# Substitutions in a nanobody designed against YwqK

The target is the antitoxin component YwqK of the YwqJK toxin-antitoxin module from Nocardiopsis.

Target sequence: MNEEGLDYNYDENLTLYKGSPFTGQAVERNSKGNIVELATYKKGIEHGLQKSWHPEGDIKSEGFTNSGIACGVWKSWFPNGQISEETEFDASGNRIYLRQWNISGEITREEYFHERLAPPITPEEQ

Starting nanobody, numbered sequentially along the chain: QVQLVETGGGLVQPGGSLRLSCAASGFNFRPYAMGWARQVPGKGLEWVSYINAGGRRRYQDSVKGRFTISRDNAKSTVYLQMNSLKPEDTAVYYCATGRGSGGRPVYFDSWGQGTQVTVSS

In silico complex, binder last:
């Protein structure tokens, strides 16, 4: 199903198809007709496999959501197929592990996360 | 490295509209919550709206019904449509990433440079 047939209900925070909560998969296409996004829904909430592609068709991002929350390992890739990021989320959607690469395949960041302990950081403190 | 670049700010009259955009790069945008915050000069930062990875949206009470947050995952972009603008909406608006895919708006990880919105006669 094309994503253009879906509407969002702001009062219920649900994605609808013809007025009803959508269950199934929706795709977004670029101007050339290539699929650039696939989203899986259950009763109007993103649930299951989520994928995106670079404009020329190479995989860009892949992972799973559980009731709107990313879970498990998410991966992304540069257009040349080199992995760009690997991030693990716990069942509550908290980031617990992150690794990033540059386009040449060198690791540029690796981090393990603990419980959030602080209020929001202002832009001046960055 | 994470980059968040806000655009779409400017000067508008009361009752007018603006659409802010935030282009994200340097990270896998798709699984993260995204949000908007604002700062009036000389005052603290306040959250405005956020959207989780699955598209669930939240708004500060003062903007509910006037502002709409959305995301375009294919373009790694988040938007804030601001309608019925009031002088008290005057602020620098910042795009921010969450620390995870959901959670409360109070836990943002990275911020953009901001874009000025001025609502004045």
């Amino acid at each position: 199903m094309n994503e253009e047939g879906l509407d969002y209900n702001y009062d219920e925070n649900l994605t609808l198809y013809k007025g009803s909560p959508f269950t199934g998969q929706a795709v977004e296409r670029n101007s050339k007709g290539n699929i650039v996004e696939l989203a899986t829904y259950k009763k109007g909430i993103e649930h299951g496999l989520q994928k995106s592609w670079h404009p020329e068709g190479d995989i860009k991002s892949e992972g799973f959501t559980n009731s709107g929350i990313a879970c498990g390992v998410w991966k992304s890739w540069f257009p040349n197929g080199q992995i760009s990021e690997e991030t693990e989320f716990d069942a509550s959607g908290n980031r617990i592990y992150l690794r990033q690469w540059n386009i040449s395949g060198e690791i540029t960041r690796e981090e393990y996360f603990h419980e959030r302990l602080a209020p929001p950081i202002t832009p001046e403190e960055q | 490295q994470v980059q968040l670049v806000e655009t779409g700010g400017g000067l508008v009259q009361p009752g007018g509209s603006l659409r802010l955009s935030c282009a994200a790069s340097g990270f896998n945008f798709r699984p993260y919550a995204m949000g908007w915050a604002r700062q009036v000069p000389g005052k603290g930062l306040e959250w405005v709206s956020y959207i989780n990875a699955g598209g669930r949206r939240r708004y500060q009470d003062s903007v509910k019904g006037r502002f709409t947050i959305s995301r375009d995952n294919a373009k790694s972009t988040v938007y804030l449509q601001m309608n019925s603008l009031k002088p008290e909406d005057t602020a620098v608006y910042y795009c921010a990433t969450g620390r995870g895919s959901g959670g409360r708006p109070v836990y943002f990880d990275s911020w953009g440079q901001g874009t000025q919105v001025t609502v004045s006669s």

Every structure and every change in binding we discuss is a computer prediction, with nothing measured at the bench.

## Trial 1: R56Y and V106L

We begin with the binder's Arg56, in CDR2, which lies against target Asn13, and Val106, in CDR3, against target Pro120. The pair ranks better and becomes our reference, the design we build on. Tyr56 still meets Asn13, while Leu106 has no lasting contact, so the contacts leave the gain unexplained.

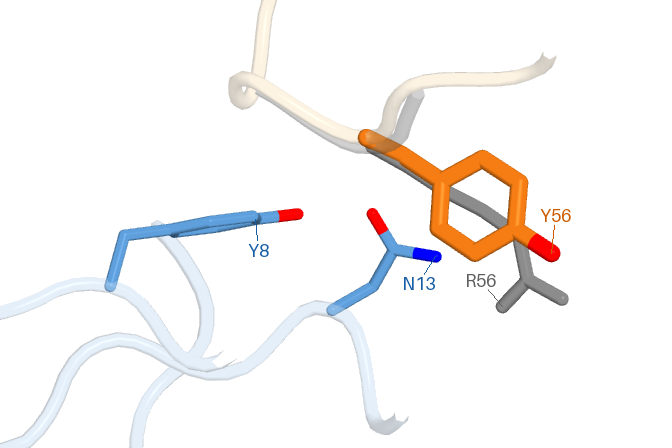
R56Y, with the old side chain gray, the new one orange, and target Tyr8 and Asn13 blue. These views use one predicted model apiece and draw its polar contacts as dashes; only those that persist from model to model count as bonds in the text.

## Trial 2: R30Q and R57M

Arg30, in CDR1, forms salt bridges with target Glu37 and Glu46 and contacts Gln50 and Trp74. Arg57, in CDR2, rests on target Tyr8 and Tyr10. The predicted loss is large, and the binder cannot be placed reliably. Neutral glutamine cannot replace those salt bridges, which is the likely cause.

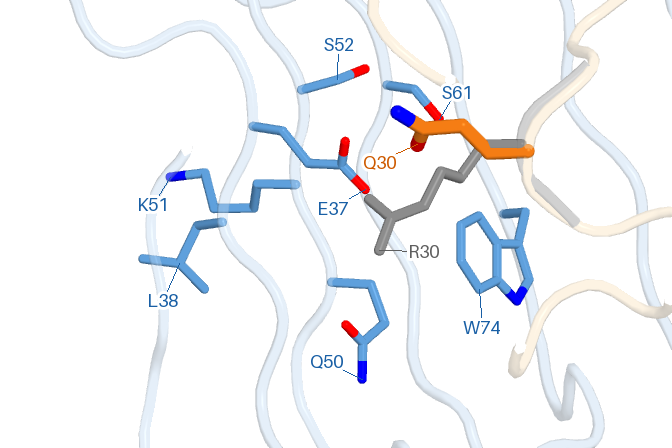
R30Q overlaid on the reference pose, near target Glu37, Gln50 and Trp74.

## Trial 3: F27R, Y56R and G102F

Phe27, in CDR1, grazes target Glu85 and Gln100, Tyr56 meets target Asn13, and Gly102, in CDR3, brushes target Ile69. This combination ranks far worse. No dependable pose emerges, but losing one ring and inserting another may distort the loops.

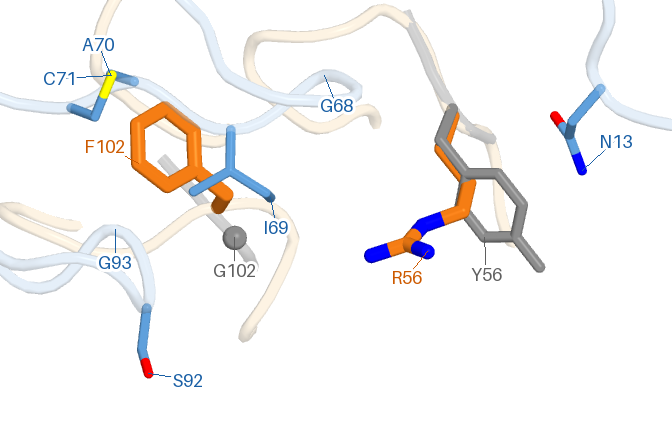
G102F and Y56R overlaid on the reference pose, with target Asn13 and Ile69.

## Trial 4: F27R and P31E

Now the lightly engaged Phe27 changes together with Pro31, which sits against target Trp74 and Phe89. We get a large predicted loss, with the binder's position uncertain. A charged glutamate probably suits this aromatic patch poorly, although Arg27 may share the blame.

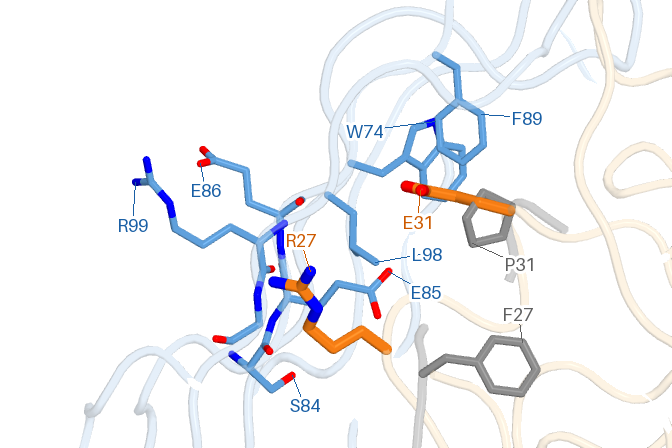
P31E and F27R overlaid on the reference pose, near target Trp74, Glu85 and Phe89.

## Trial 5: R30Q and G100E

We replace the salt-bridging Arg30 alongside Gly100, in CDR3, which skims target Phe89 and Gly93 through Arg95. The variant ranks far worse and has no trustworthy pose. Two losses now share R30Q, suggesting that the positive charge matters, though neither isolates it.

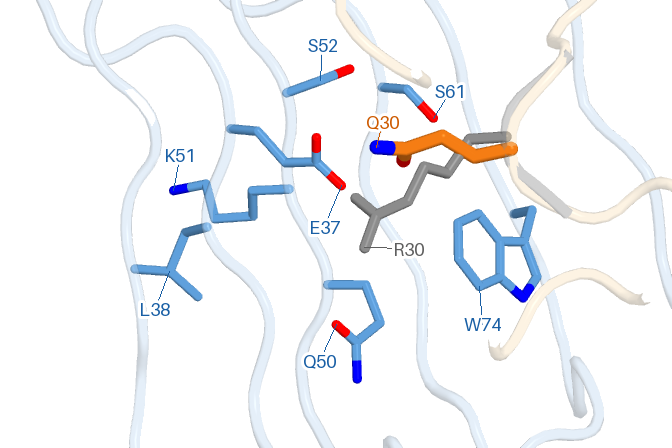
R30Q superimposed on the reference pose, beside target Glu37, Gln50 and Trp74.

## Trial 6: N28H and R57W

Asn28, in CDR1, hydrogen-bonds to target Ser61 and touches Ser76 and Glu85, while Arg57 lies on target Tyr8 and Tyr10. A large predicted loss follows. Both new residues keep their partners, but the binder's Arg30 loses target Gln50, and framework Thr68 loses target Tyr10. Perhaps the rigid rings nudge the binder out of register.

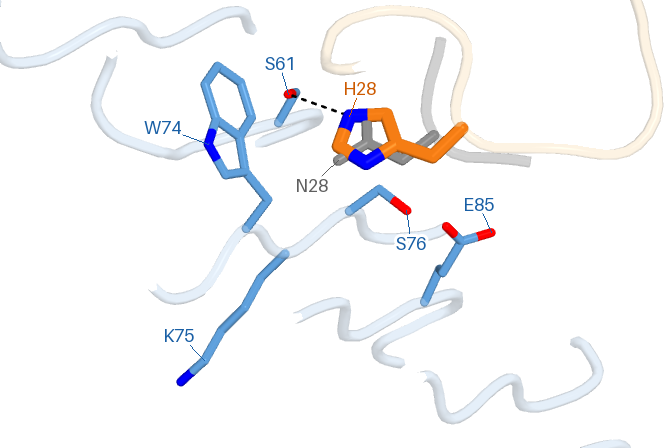
N28H among target Ser61, Trp74, Ser76 and Glu85.

## Trial 7: N28D and G100A

Here Asn28, beside target Glu85, becomes an acid, and Gly100, near target Gly93, gains a methyl group. The design ranks far worse, and its placement is unresolved. Repulsion between Asp28 and target Glu85 is a plausible reason.

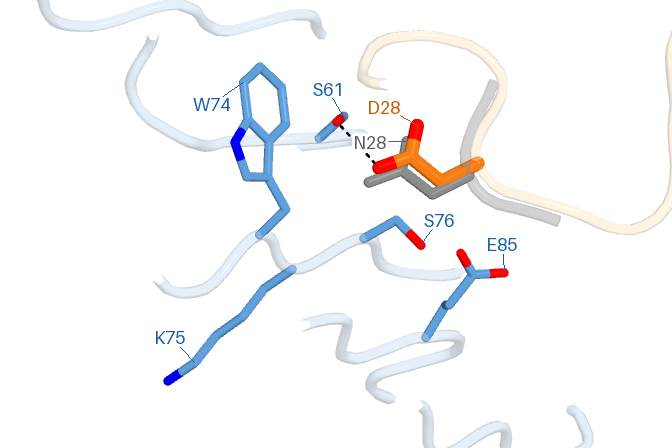
N28D with target Ser61, Ser76 and Glu85.

## Trial 8: G54N and G98W

Gly54, in CDR2, shares a backbone hydrogen bond with target Gly68, whereas Gly98, in CDR3, has no persistent partner. The prediction is a large loss, without a reliable complex. Either glycine may allow a turn or close fit that a side chain obstructs.

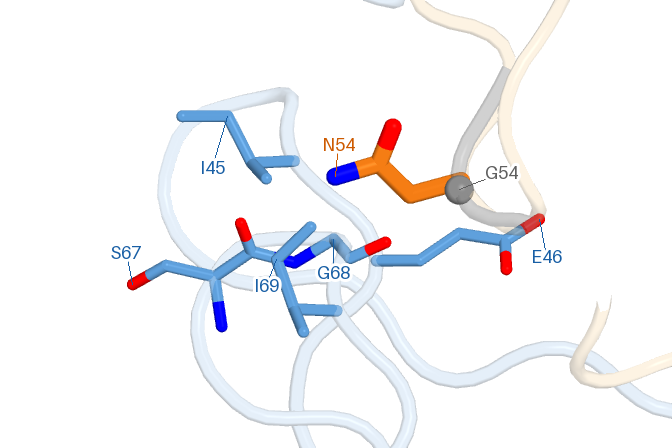
G54N overlaid on the reference pose, near target Glu46 and Gly68.

## Trial 9: Y32W and S101T

Tyr32, in CDR1, contacts target Phe89 and hydrogen-bonds to Arg95. Ser101, in CDR3, bonds to the target backbone at Ala70 and Gly93. Enlarging both ranks worse. Thr101 preserves its bonds, but Trp32 retains only packing against Arg95, making tryptophan the likelier culprit.

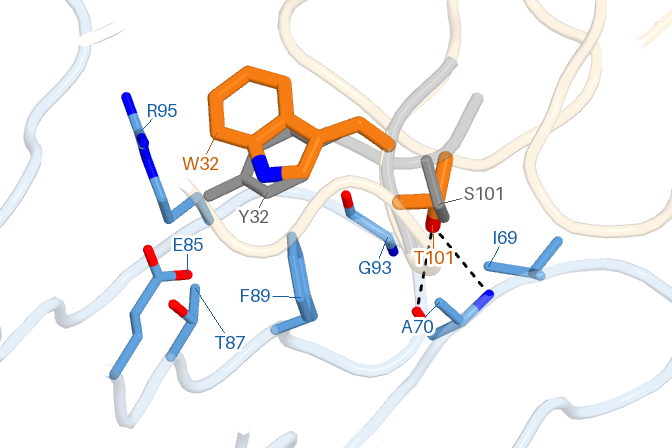
S101T and Y32W with target Ala70, Phe89, Gly93 and Arg95.

## Trial 10: N28M and G103N

We return to Asn28, bonded to target Ser61, and also change Gly103, a CDR3 residue without a stable contact. The result is a predicted gain and a new reference. Met28 gives up that hydrogen bond but spreads across target Ser61, Trp74, Lys75, Ser76 and Glu85. Asn103 only grazes target Ile69, so flexible nonpolar packing by methionine seems the better explanation, though we cannot separate the two.

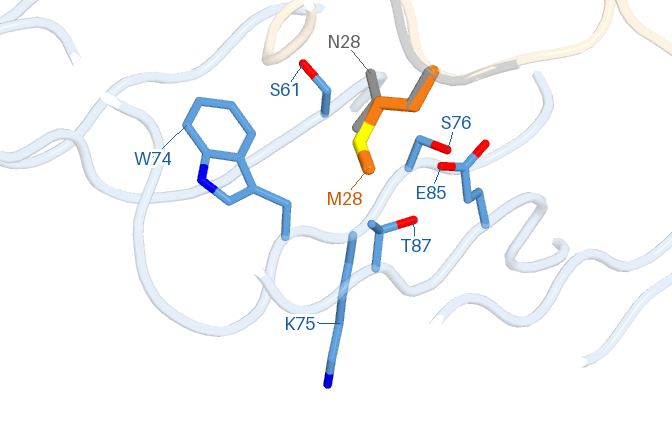
N28M with target Ser61, Trp74, Lys75, Ser76 and Glu85.

## Trial 11: R58L, R99Y and G100D

Arg58, in CDR2, forms a salt bridge with target Glu124. In CDR3, Arg99 presses against target Arg95 and Arg116, and Gly100 skims the surface nearby. This trio ranks better, and we carry it forward. Leu58 loses the salt bridge, Tyr99 lies against Arg95, and Asp100 just reaches target Gly93. The binder's Ser101 adds packing with target Ile69 and Gly93. Relief of repulsion between arginines may contribute.

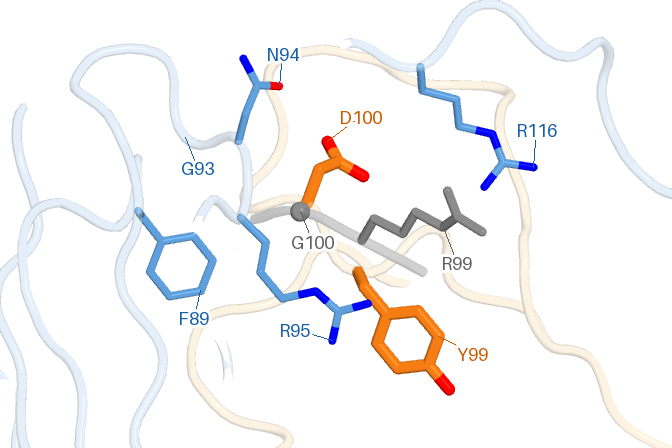
R99Y and G100D near target Gly93, Arg95 and Arg116.

## Trial 12: Y32N and D100G

Tyr32 now hydrogen-bonds to target Glu85 and rests on Phe89 and Arg95, while Asp100 brushes target Gly93. We see a predicted loss. Asn32 scarcely reaches Phe89 and Arg95, and the binder's Ser101 loses its added packing. Asparagine is probably too short to stand in for the ring.

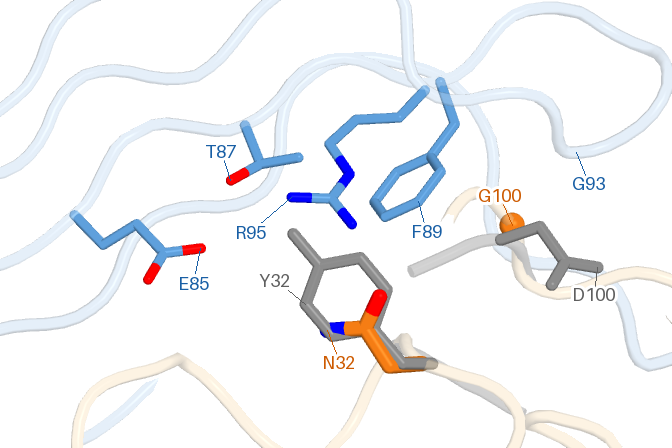
Y32N and D100G with target Glu85, Phe89, Gly93 and Arg95.

## Trial 13: R57F and S101Y

Arg57 contacts target Tyr8 and Tyr10, and Ser101 nestles among target Ile69, Ala70 and Gly93. With rings at both positions, the design ranks far worse. Phe57 keeps the packing, but Tyr101 trades all of serine's contacts for target Asn94. That niche seems too small for tyrosine.

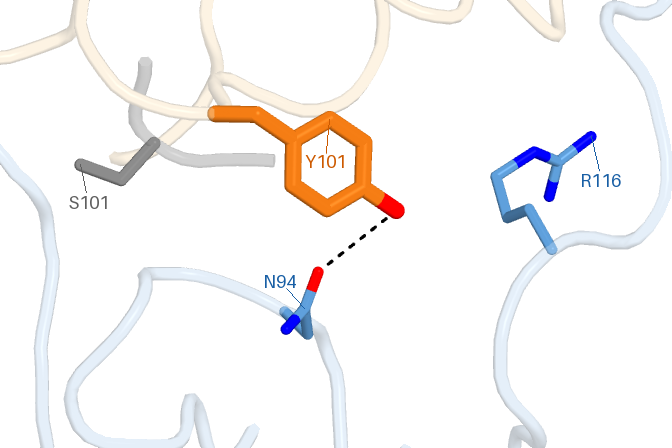
S101Y near target Asn94 and Arg116, with the old binder overlaid on the new pose.

## Trial 14: A53N and Y56Q

In CDR2, Ala53 lightly touches target Glu46 and Gly68, and Tyr56 leans on target Asn13. Changing them brings a large predicted loss. Both amides make only glancing contacts, and the binder's Ser101 loses target Ile69 and Ala70, suggesting that the disturbance spreads into CDR3.

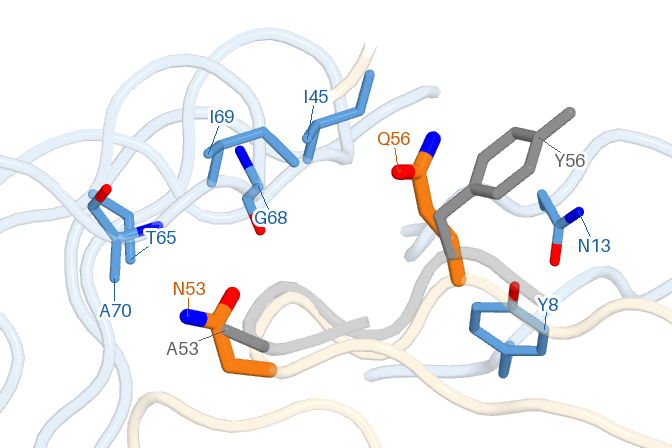
A53N and Y56Q with target Asn13, Gly68, Ile69 and Ala70.

## Trial 15: Y56F and R57M

Tyr56 meets target Asn13, while Arg57 lies on target Tyr8 and Tyr10 and hydrogen-bonds to the former. The ranking is essentially unchanged, so the reference stays. Phe56 and Met57 preserve the packing, which apparently matters more than the hydroxyl or the charge. This also points toward R30Q as the problem in trial 2.

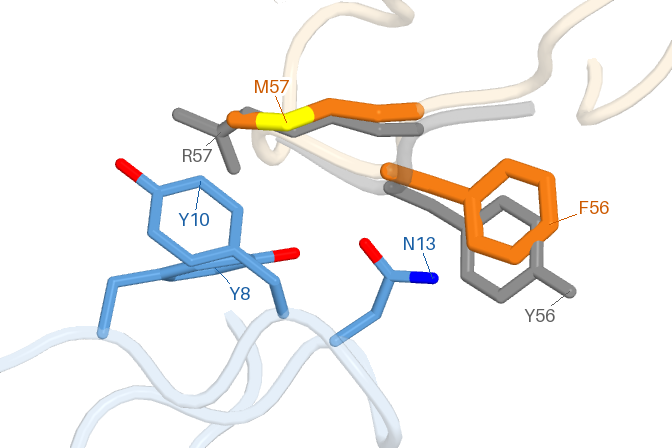
R57M and Y56F with target Tyr8, Tyr10 and Asn13.

## Trial 16: M28F and N103G

Met28 covers the target strands around Trp74 and Ser76, and Asn103 grazes target Ile69. This variant ranks far worse. Phe28 keeps the same partners, yet the binder's Arg30 loses its bond to target Gln50, and framework Ala74 leaves target Val36. As with histidine, a rigid ring may displace other contacts, although removing Asn103 could also matter.

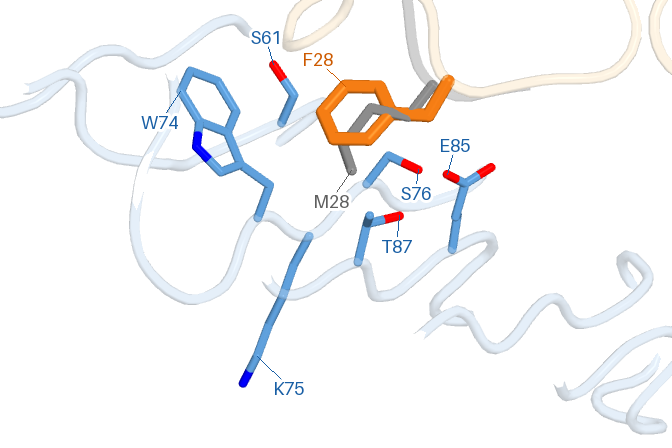
M28F among target Ser61, Trp74, Ser76 and Glu85.

## Trial 17: Y32N, L58R and D100G

Tyr32 engages target Glu85, Phe89 and Arg95, Leu58 has no regular partner, and Asp100 brushes target Gly93. The predicted loss is large. Asn32 disengages, and Gly100 takes over the backbone bond to Gly93 from the binder's Ser101. Only L58R distinguishes this from the milder loss in trial 12, so leucine seems preferable here, though neither residue at 58 holds a contact that explains why.

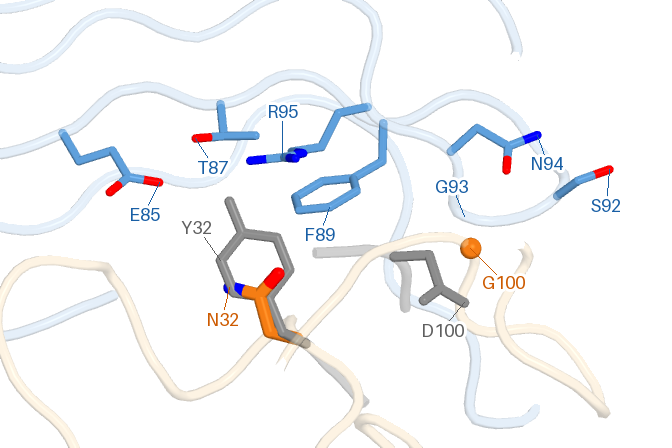
Y32N and D100G near target Phe89, Gly93 and Arg95.

## R56Y, V106L, N28M, G103N, R58L, R99Y and G100D together

The best design is the reference from trial 11, which also carries the substitutions of trials 1 and 10. It ranks far better than the start, and its interface is predicted with confidence.

Final sequence: QVQLVETGGGLVQPGGSLRLSCAASGFMFRPYAMGWARQVPGKGLEWVSYINAGGYRLYQDSVKGRFTISRDNAKSTVYLQMNSLKPEDTAVYYCATGYDSGNRPLYFDSWGQGTQVTVSS

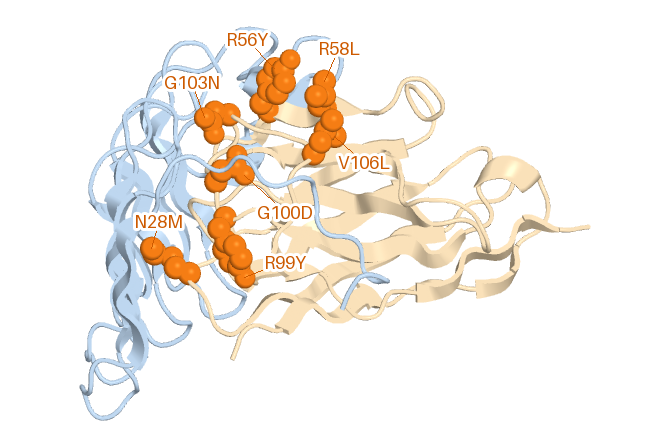
The final complex, with the target pale blue, the binder pale orange and the substituted side chains as orange spheres.

So what does this target want? In CDR1, the predictions favor a flexible nonpolar chain at 28, arginine at 30 facing target Glu37 and Glu46, and proline and tyrosine at 31 and 32 against the target's aromatic patch. In CDR2, they favor small residues at 53 and 54, a ring at 56, and a long chain at 57, charged or not, across target Tyr8 and Tyr10, with leucine at 58. In CDR3, they favor tyrosine at 99 and aspartate at 100 near target Arg95, and a small serine at 101 to reach the target backbone.

They disfavor an acid or ring at 28, losing the charge at 30, replacing Tyr32, and bulk at 101. Because every trial combines substitutions, these preferences remain inferences about predicted binding.